# Reading a nanobody interface with a C-type lysozyme inhibitor domain

The target, a C-type lysozyme inhibitor domain-containing protein: MNQVTAFGIAALCSASAAATDLTIHLKGNEPVKRMTVQFQCDAQATAMGLPSGVFAVEYLNGAGNHLAVVPVKENSMIFVTVPSGSGAKYASAQYTWWDAGSRGTTFASDFPGLKGSSSCHRVK

The starting nanobody: QLQLVESGGGLVQAGGSMRLSCAASGTITNYQMGWHRQAPGKQRELVAKILGGYAYYDDSVKGRFTISRDNTKNTVYLQMNSLKVEDTAVYYCAAEYMIDLDYVYWGQGTQVTVSS

The site spans strands and loops of the target. The strands supply K33, R34, M35, Y59, N61, H66, T81 and A88, among others, while the loops contribute E30, G62, G64, S102 and the stretch from P83 to G87. Numbering runs sequentially along each chain and follows no antibody scheme.

Every structure and outcome here comes from computation, with nothing measured at the bench. Each trial alters the best design so far, called the parent, and is compared with it.

## The CDR2 and CDR3 loops

Problem 1. What happens when Y56T puts a small polar residue in place of an aromatic one in the binder's CDR2?

Solution. Predicted affinity is lower, and the parent stays. Neither design can be placed on the target with confidence, so contacts cannot explain the difference.

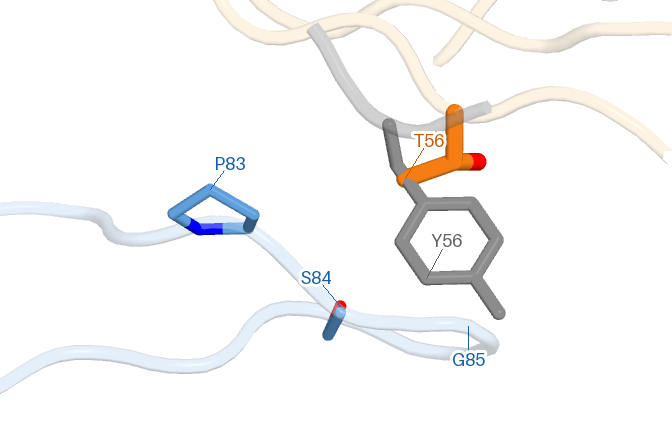
Y56T is shown with the old side chain in gray, the new one in orange, and target residues P83, S84 and G85 in blue. Each close-up shows one of several predicted models, with close polar atoms joined by dashes; only those that persist from model to model count as bonds in the text.

Problem 2. How does the binder respond to L51Y, which adds a ring elsewhere in CDR2?

Solution. The modelled interaction is essentially unchanged, and leucine remains. The binder's placement is uncertain with either residue, so this says little about how tyrosine would fit a settled interface.

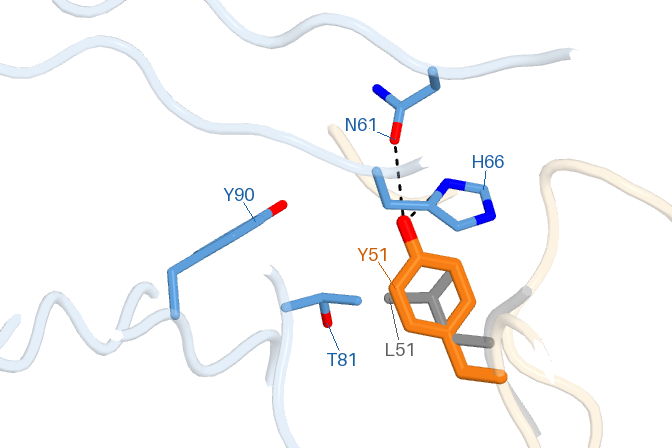
L51Y is shown with target residues N61, H66, T81 and Y90.

Problem 3. In CDR3, I99F exchanges a branched hydrophobic side chain for an aromatic one. Does shape matter?

Solution. Predicted affinity is far higher, and this variant becomes the parent. With isoleucine there is no reliable binding arrangement, whereas F99 lies against target K33, R34, M35, Y59 and N61. Methionine, tyrosine and the hydrocarbon stems of lysine and arginine can all offer nonpolar surface, which a broad, flat ring plausibly covers better.

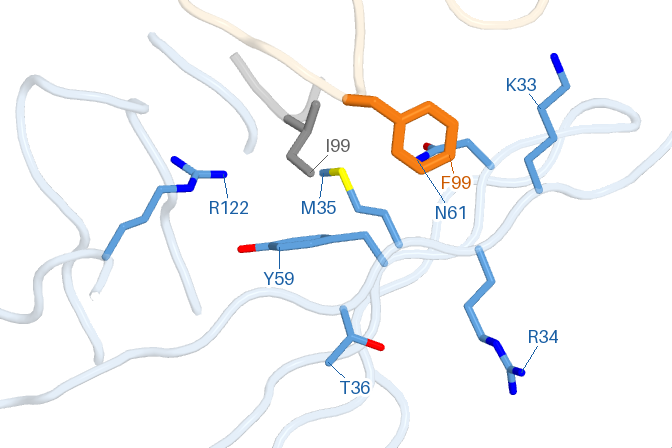
I99F is shown with target residues including K33, R34, M35, Y59 and N61.

Problem 4. What follows from removing two charges, with K49L in CDR2 and E96S in CDR3?

Solution. The modelled interaction gets much weaker, and both changes are dropped. In the parent, K49 rests on target G85 and hydrogen-bonds to the backbone of S84, G85 and G87, while binder E96 only grazes G87. The variant has no dependable placement. Leucine's side chain cannot donate hydrogen bonds, making K49L the likelier cause, although the pair is not separated.

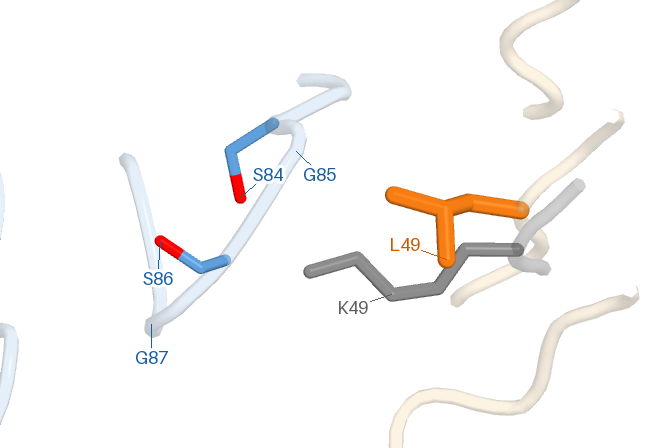
K49L is shown with target residues S84 through G87.

Problem 5. Does Y103L, which takes a ring out of CDR3, make a difference?

Solution. Predicted affinity holds about level, and the parent keeps its tyrosine. Neither side chain touches the target consistently, which may be why the exchange is tolerated.

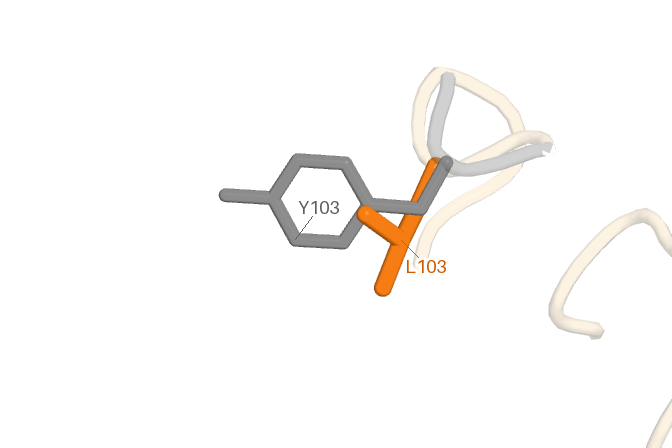
Y103L is shown with no target residue near enough to draw.

Problem 6. How does CDR3 fare with M98V and D102T together?

Solution. Predicted affinity is far lower, so neither is kept. The parent's M98 brushes target N61, H66, A88 and Y90, and its D102 sits against target S102, hydrogen-bonding to both side chain and backbone. The variant cannot be positioned reliably. Threonine may be a poor substitute for a carboxylate, or valine may lack methionine's reach, and this trial cannot distinguish the two.

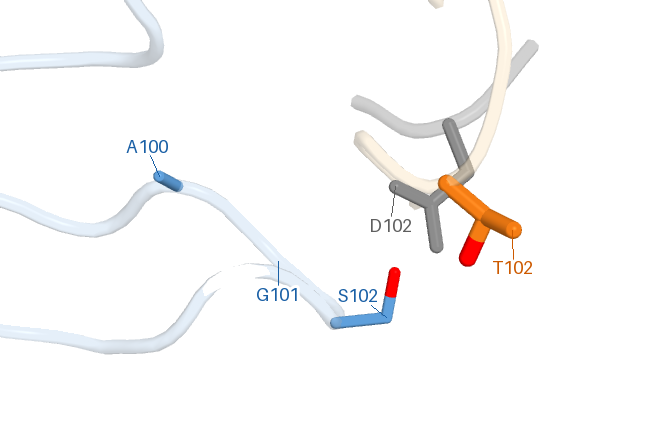
D102T is shown with target residues A100, G101 and S102.

Problem 7. What if F99G removes a CDR3 side chain entirely?

Solution. The modelled interaction becomes far weaker, and F99 stays. Where the ring covers target K33, R34, M35, Y59 and N61, glycine makes only glancing contact with M35, V37 and R122. Lost packing is the likely cost, perhaps compounded by a more flexible loop.

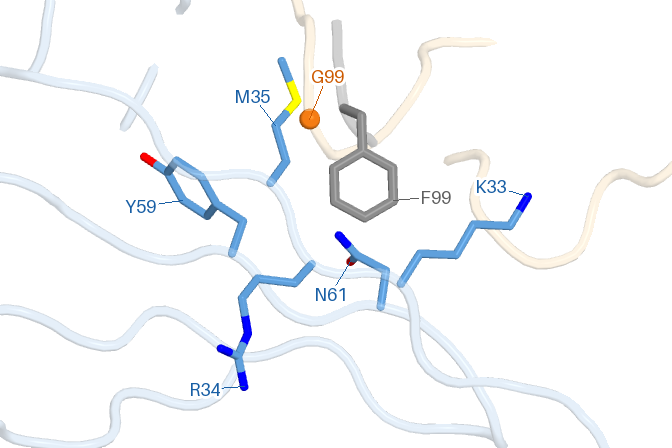
F99G is shown with target residues K33, R34, M35, Y59 and N61.

## The target's strands and their flanking loops

Problem 8. T29K adds a positive charge to CDR1, and G52S adds a hydroxyl to CDR2. What is their joint effect?

Solution. The modelled interaction gets stronger, and both enter the parent. T29 touches and hydrogen-bonds to target E30; K29 keeps the contact without that bond. G52 merely skims target G64 and H66, whereas S52 settles against G64 and hydrogen-bonds to H66. The new bond and a positive charge near glutamate could each help, so credit belongs to the pair.

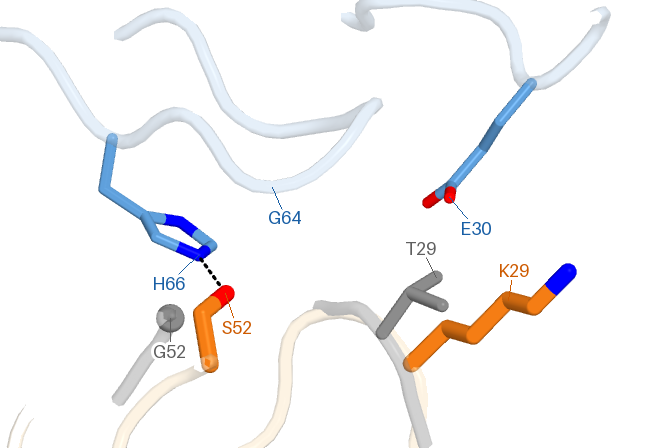
T29K and G52S are shown with target residues E30, G64 and H66.

Problem 9. What does F99S, a small polar substitution in CDR3, do to this parent?

Solution. Predicted affinity is much lower, and serine is rejected. It retains contact with target M35 and Y59, hydrogen-bonds to N61, and bonds through its own backbone to R122, but loses the ring's contact with K33 and R34. Binder N30 trades its bond to the target G62 backbone for one to E30 and meets H66, while binder M98 reaches target A88. These additions apparently cannot replace broad aromatic packing.

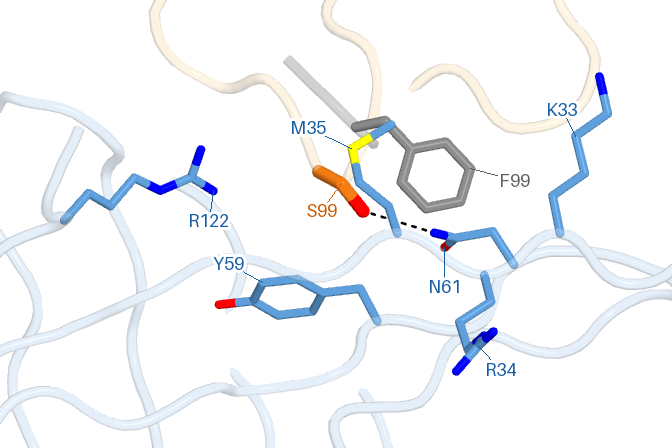
F99S is shown with target residues K33, R34, M35, Y59, N61 and R122.

Problem 10. How does a long, charged side chain compare with a ring when CDR2 receives Y56R?

Solution. The modelled interaction is far weaker, leaving the parent in place. Y56 lies along target P83, S84 and G85, while R56 covers only P83 and S84. Binder K49 shifts a hydrogen bond from the backbone of target G87 to that of G85, and F99 loses target R34. A rigid ring probably suits this proline and glycine surface better than a flexible cation does.

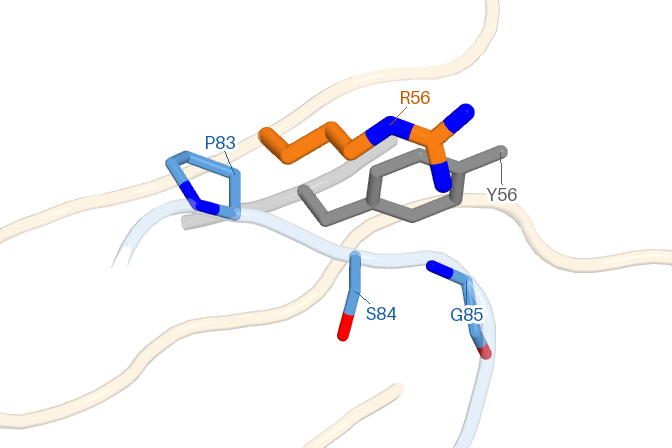
Y56R is shown with target residues P83, S84 and G85.

Problem 11. L51V shortens a CDR2 side chain by one carbon. Does that register?

Solution. Predicted affinity is lower, so leucine stays. L51 presses against target H66 and T81, while valine only grazes them and V82. Binder S52 switches its hydrogen bond from target H66 to the G64 backbone, and binder N30 and F99 lose packing against target N61 and R34, respectively. Valine seems too short to hold the same fit.

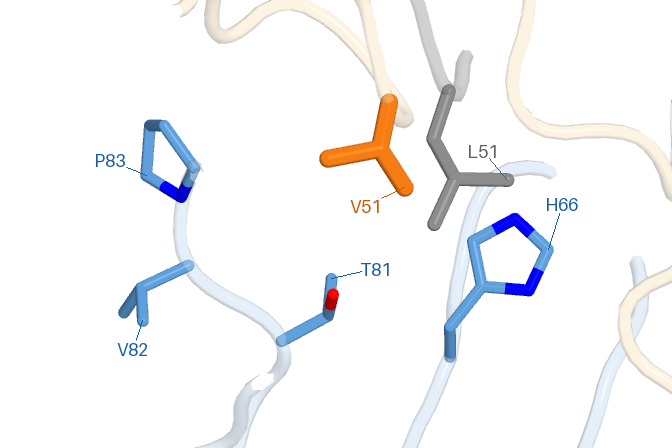
L51V is shown with target residues H66, T81, V82 and P83.

Problem 12. What comes of giving CDR3 a positive charge through L101K?

Solution. The modelled interaction weakens sharply, and the change is discarded. L101 rests against target A88 and D99, but with lysine the complex has no trustworthy arrangement. Although D99 might look like a salt-bridge partner, the position may call for nonpolar packing, where stripping water from a charged group would be costly.

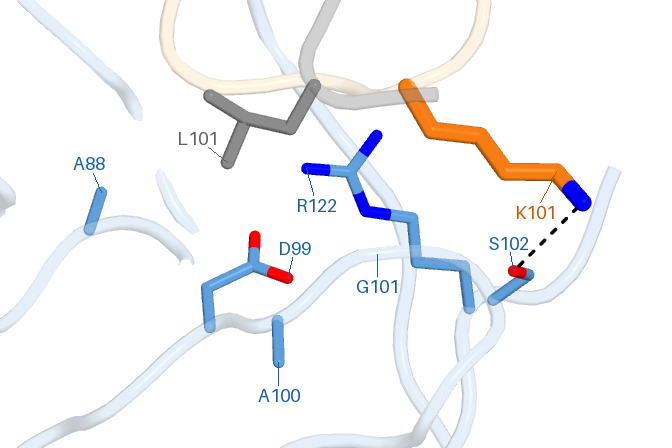
L101K is shown with target residues including A88, D99 and R122.

Problem 13. How does CDR2 take the combination of L51P and Y56T?

Solution. Predicted affinity is far lower, and the parent stands. Its L51 meets target H66 and T81, and its Y56 meets P83 through G85, whereas the variant has no reliable placement. Both changes shrink a packing surface, and proline also constrains the backbone. Y56T alone is unfavorable in trial 1, but on a different parent, so its share here is unknown.

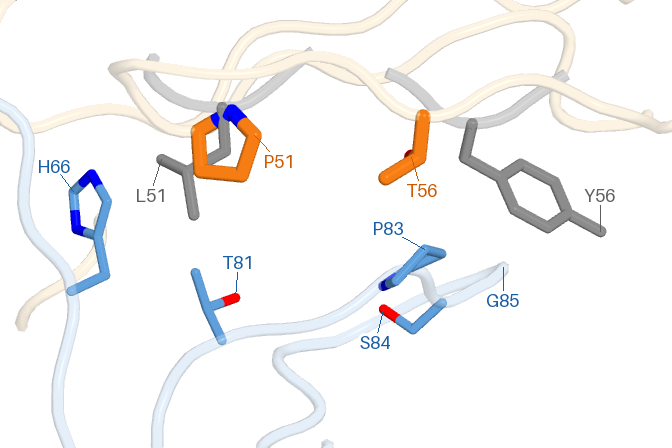
Y56T and L51P are shown with target residues H66, T81, P83, S84 and G85.

## Around target N61, H66 and T81

Problem 14. In CDR1, N30T swaps one neutral polar residue for another. Are they interchangeable?

Solution. The modelled interaction gets weaker, and N30 is retained. Asparagine lies against target N61 and hydrogen-bonds to the G62 backbone, while threonine scarcely reaches N61 and lacks the bond. Elsewhere, binder D100 gains a salt bridge with target R122, and L101 gains contact with target G87. The amide's reach appears to matter more than these gains.

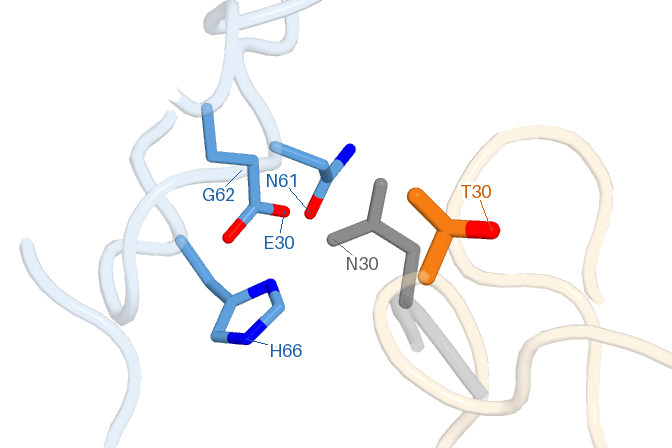
N30T is shown with target residues E30, N61, G62 and H66.

Problem 15. What do larger rings bring, with Y56W in CDR2 and F99W in CDR3?

Solution. Predicted affinity is lower, and neither tryptophan is carried forward. W56 keeps tyrosine's contacts with target P83, S84 and G85. W99 keeps target K33, R34, M35 and N61 but loses Y59, and binder N30 loses its hold on N61 and G62. Extra bulk may displace neighbors, though neither change is isolated.

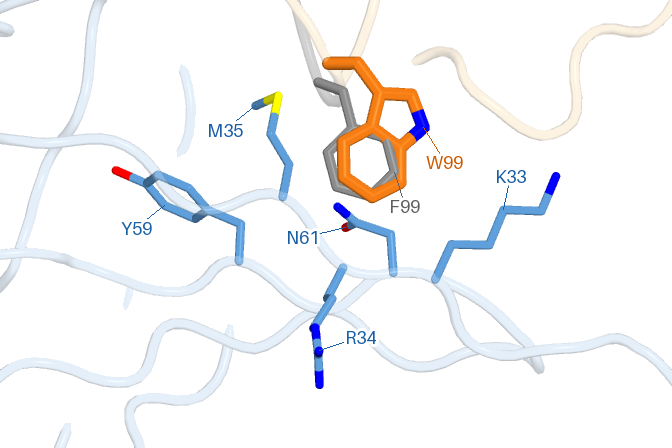
F99W is shown with target residues K33, R34, M35, Y59 and N61.

Problem 16. L51G and A55P both alter the backbone freedom of CDR2. With what result?

Solution. A much weaker modelled interaction rules out the pair. In the parent, L51 sits against target H66 and T81, and A55 lightly touches target P83. The variant's position is uncertain. Losing leucine's packing would agree with trial 11, but proline could also reshape the loop.

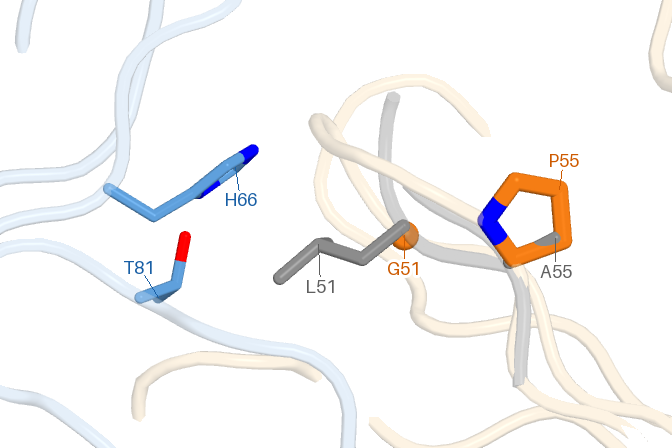
L51G and A55P are shown laid onto the parent's pose, with target residues H66 and T81.

Problem 17. What happens when N30D keeps the shape of a CDR1 residue but makes it negative?

Solution. Predicted affinity is much lower, so asparagine remains. D30 forms a salt bridge with target K33 in place of the N61 contact and G62 backbone bond, and binder F99 loses target Y59. Unlike asparagine, a charged aspartate side chain cannot donate a hydrogen bond. Together with N30T, this suggests that the position needs a donor of suitable length.

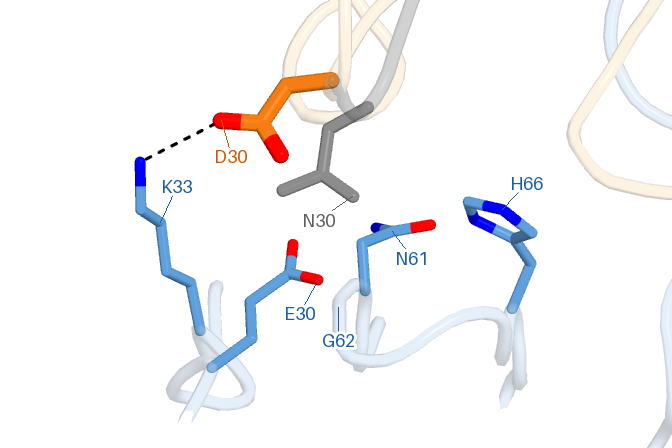
N30D is shown with target residues E30, K33, N61, G62 and H66.

Problem 18. How does the binder fare with more polar residues, Y54N in CDR2 and M98E in CDR3?

Solution. The modelled interaction gets far weaker, and the parent is kept. Y54 brushes target T81, and N54 brushes T81 and P83. E98 preserves methionine's contact with target N61 and adds a hydrogen bond to H66. Binder L101 gains target G87 and A100, but N30 loses target N61 and G62, and L51 loses T81. A partly buried glutamate could unsettle these neighbors, although Y54N may contribute.

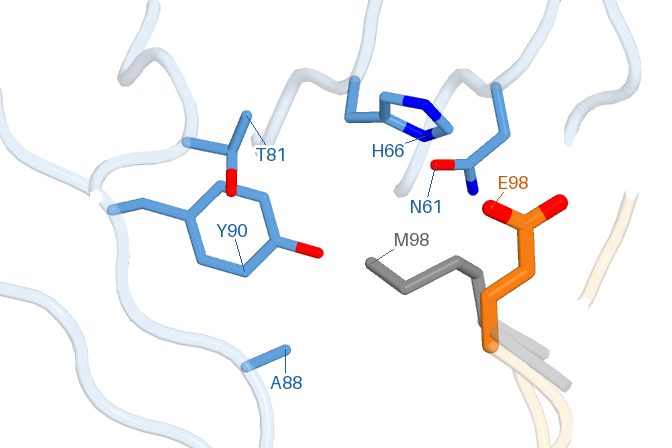
M98E is shown with target residues N61, H66, T81, A88 and Y90.

Problem 19. What is the effect of deleting a CDR2 side chain with Y54G?

Solution. Predicted affinity is higher, and the change is kept. Tyrosine's faint contact with target T81 gives way to glycine's faint contact with P83, which does little to explain the gain. Glycine may let the loop turn more comfortably.

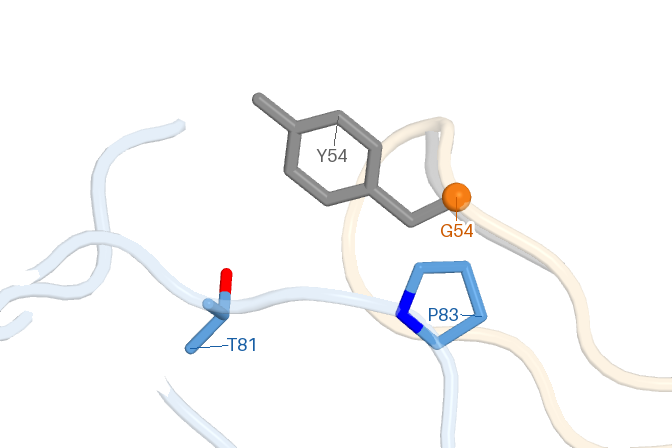
Y54G is shown with target residues T81 and P83.

## The whole interface

The best design of the series carries T29K, G52S, Y54G and I99F: QLQLVESGGGLVQAGGSMRLSCAASGTIKNYQMGWHRQAPGKQRELVAKILSGGAYYDDSVKGRFTISRDNTKNTVYLQMNSLKVEDTAVYYCAAEYMFDLDYVYWGQGTQVTVSS

Its predicted affinity is far higher than that of the start, and its interface is modelled with moderate confidence.

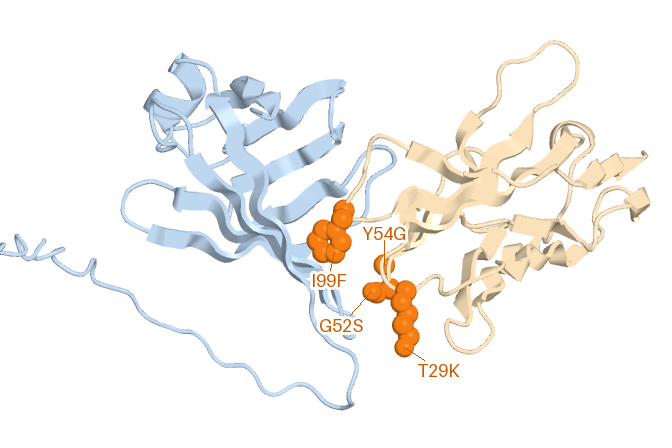
The whole final complex is shown with the target in pale blue, the binder in pale orange, and side chains that differ from the start as orange spheres.

What, then, does this target want from a binder? The predictions most clearly favor phenylalanine at binder position 99, spread across target K33, R34, M35, Y59 and N61. They also favor leucine at 51 against target H66 and T81, tyrosine at 56 along S84 and G85, and leucine at 101 against A88 and D99. At position 54, which hardly meets the target, glycine is preferred to tyrosine.

Around that packing, the predictions favor well-placed polar groups, notably asparagine at 30 bonding to the target G62 backbone. Other preferences rest on paired changes: binder K49 bonding to the backbone of target S84 and G87, D102 to target S102, S52 to target H66, and K29 forming a salt bridge with target E30 in the final model. The same caution applies to binder M98, which lies against target N61 and H66. Binder Q32 and framework L46 meet target G87 and G85, respectively, but are untested.

The predictions disfavor small residues at 99, shortening 51 or 56, threonine at 30, and enlarging both 56 and 99 to tryptophan. They also disfavor the charges tried at 30, 56 and 101, and possibly 98. In these models, a new hydrogen bond or salt bridge is a poor trade when it costs the existing fit.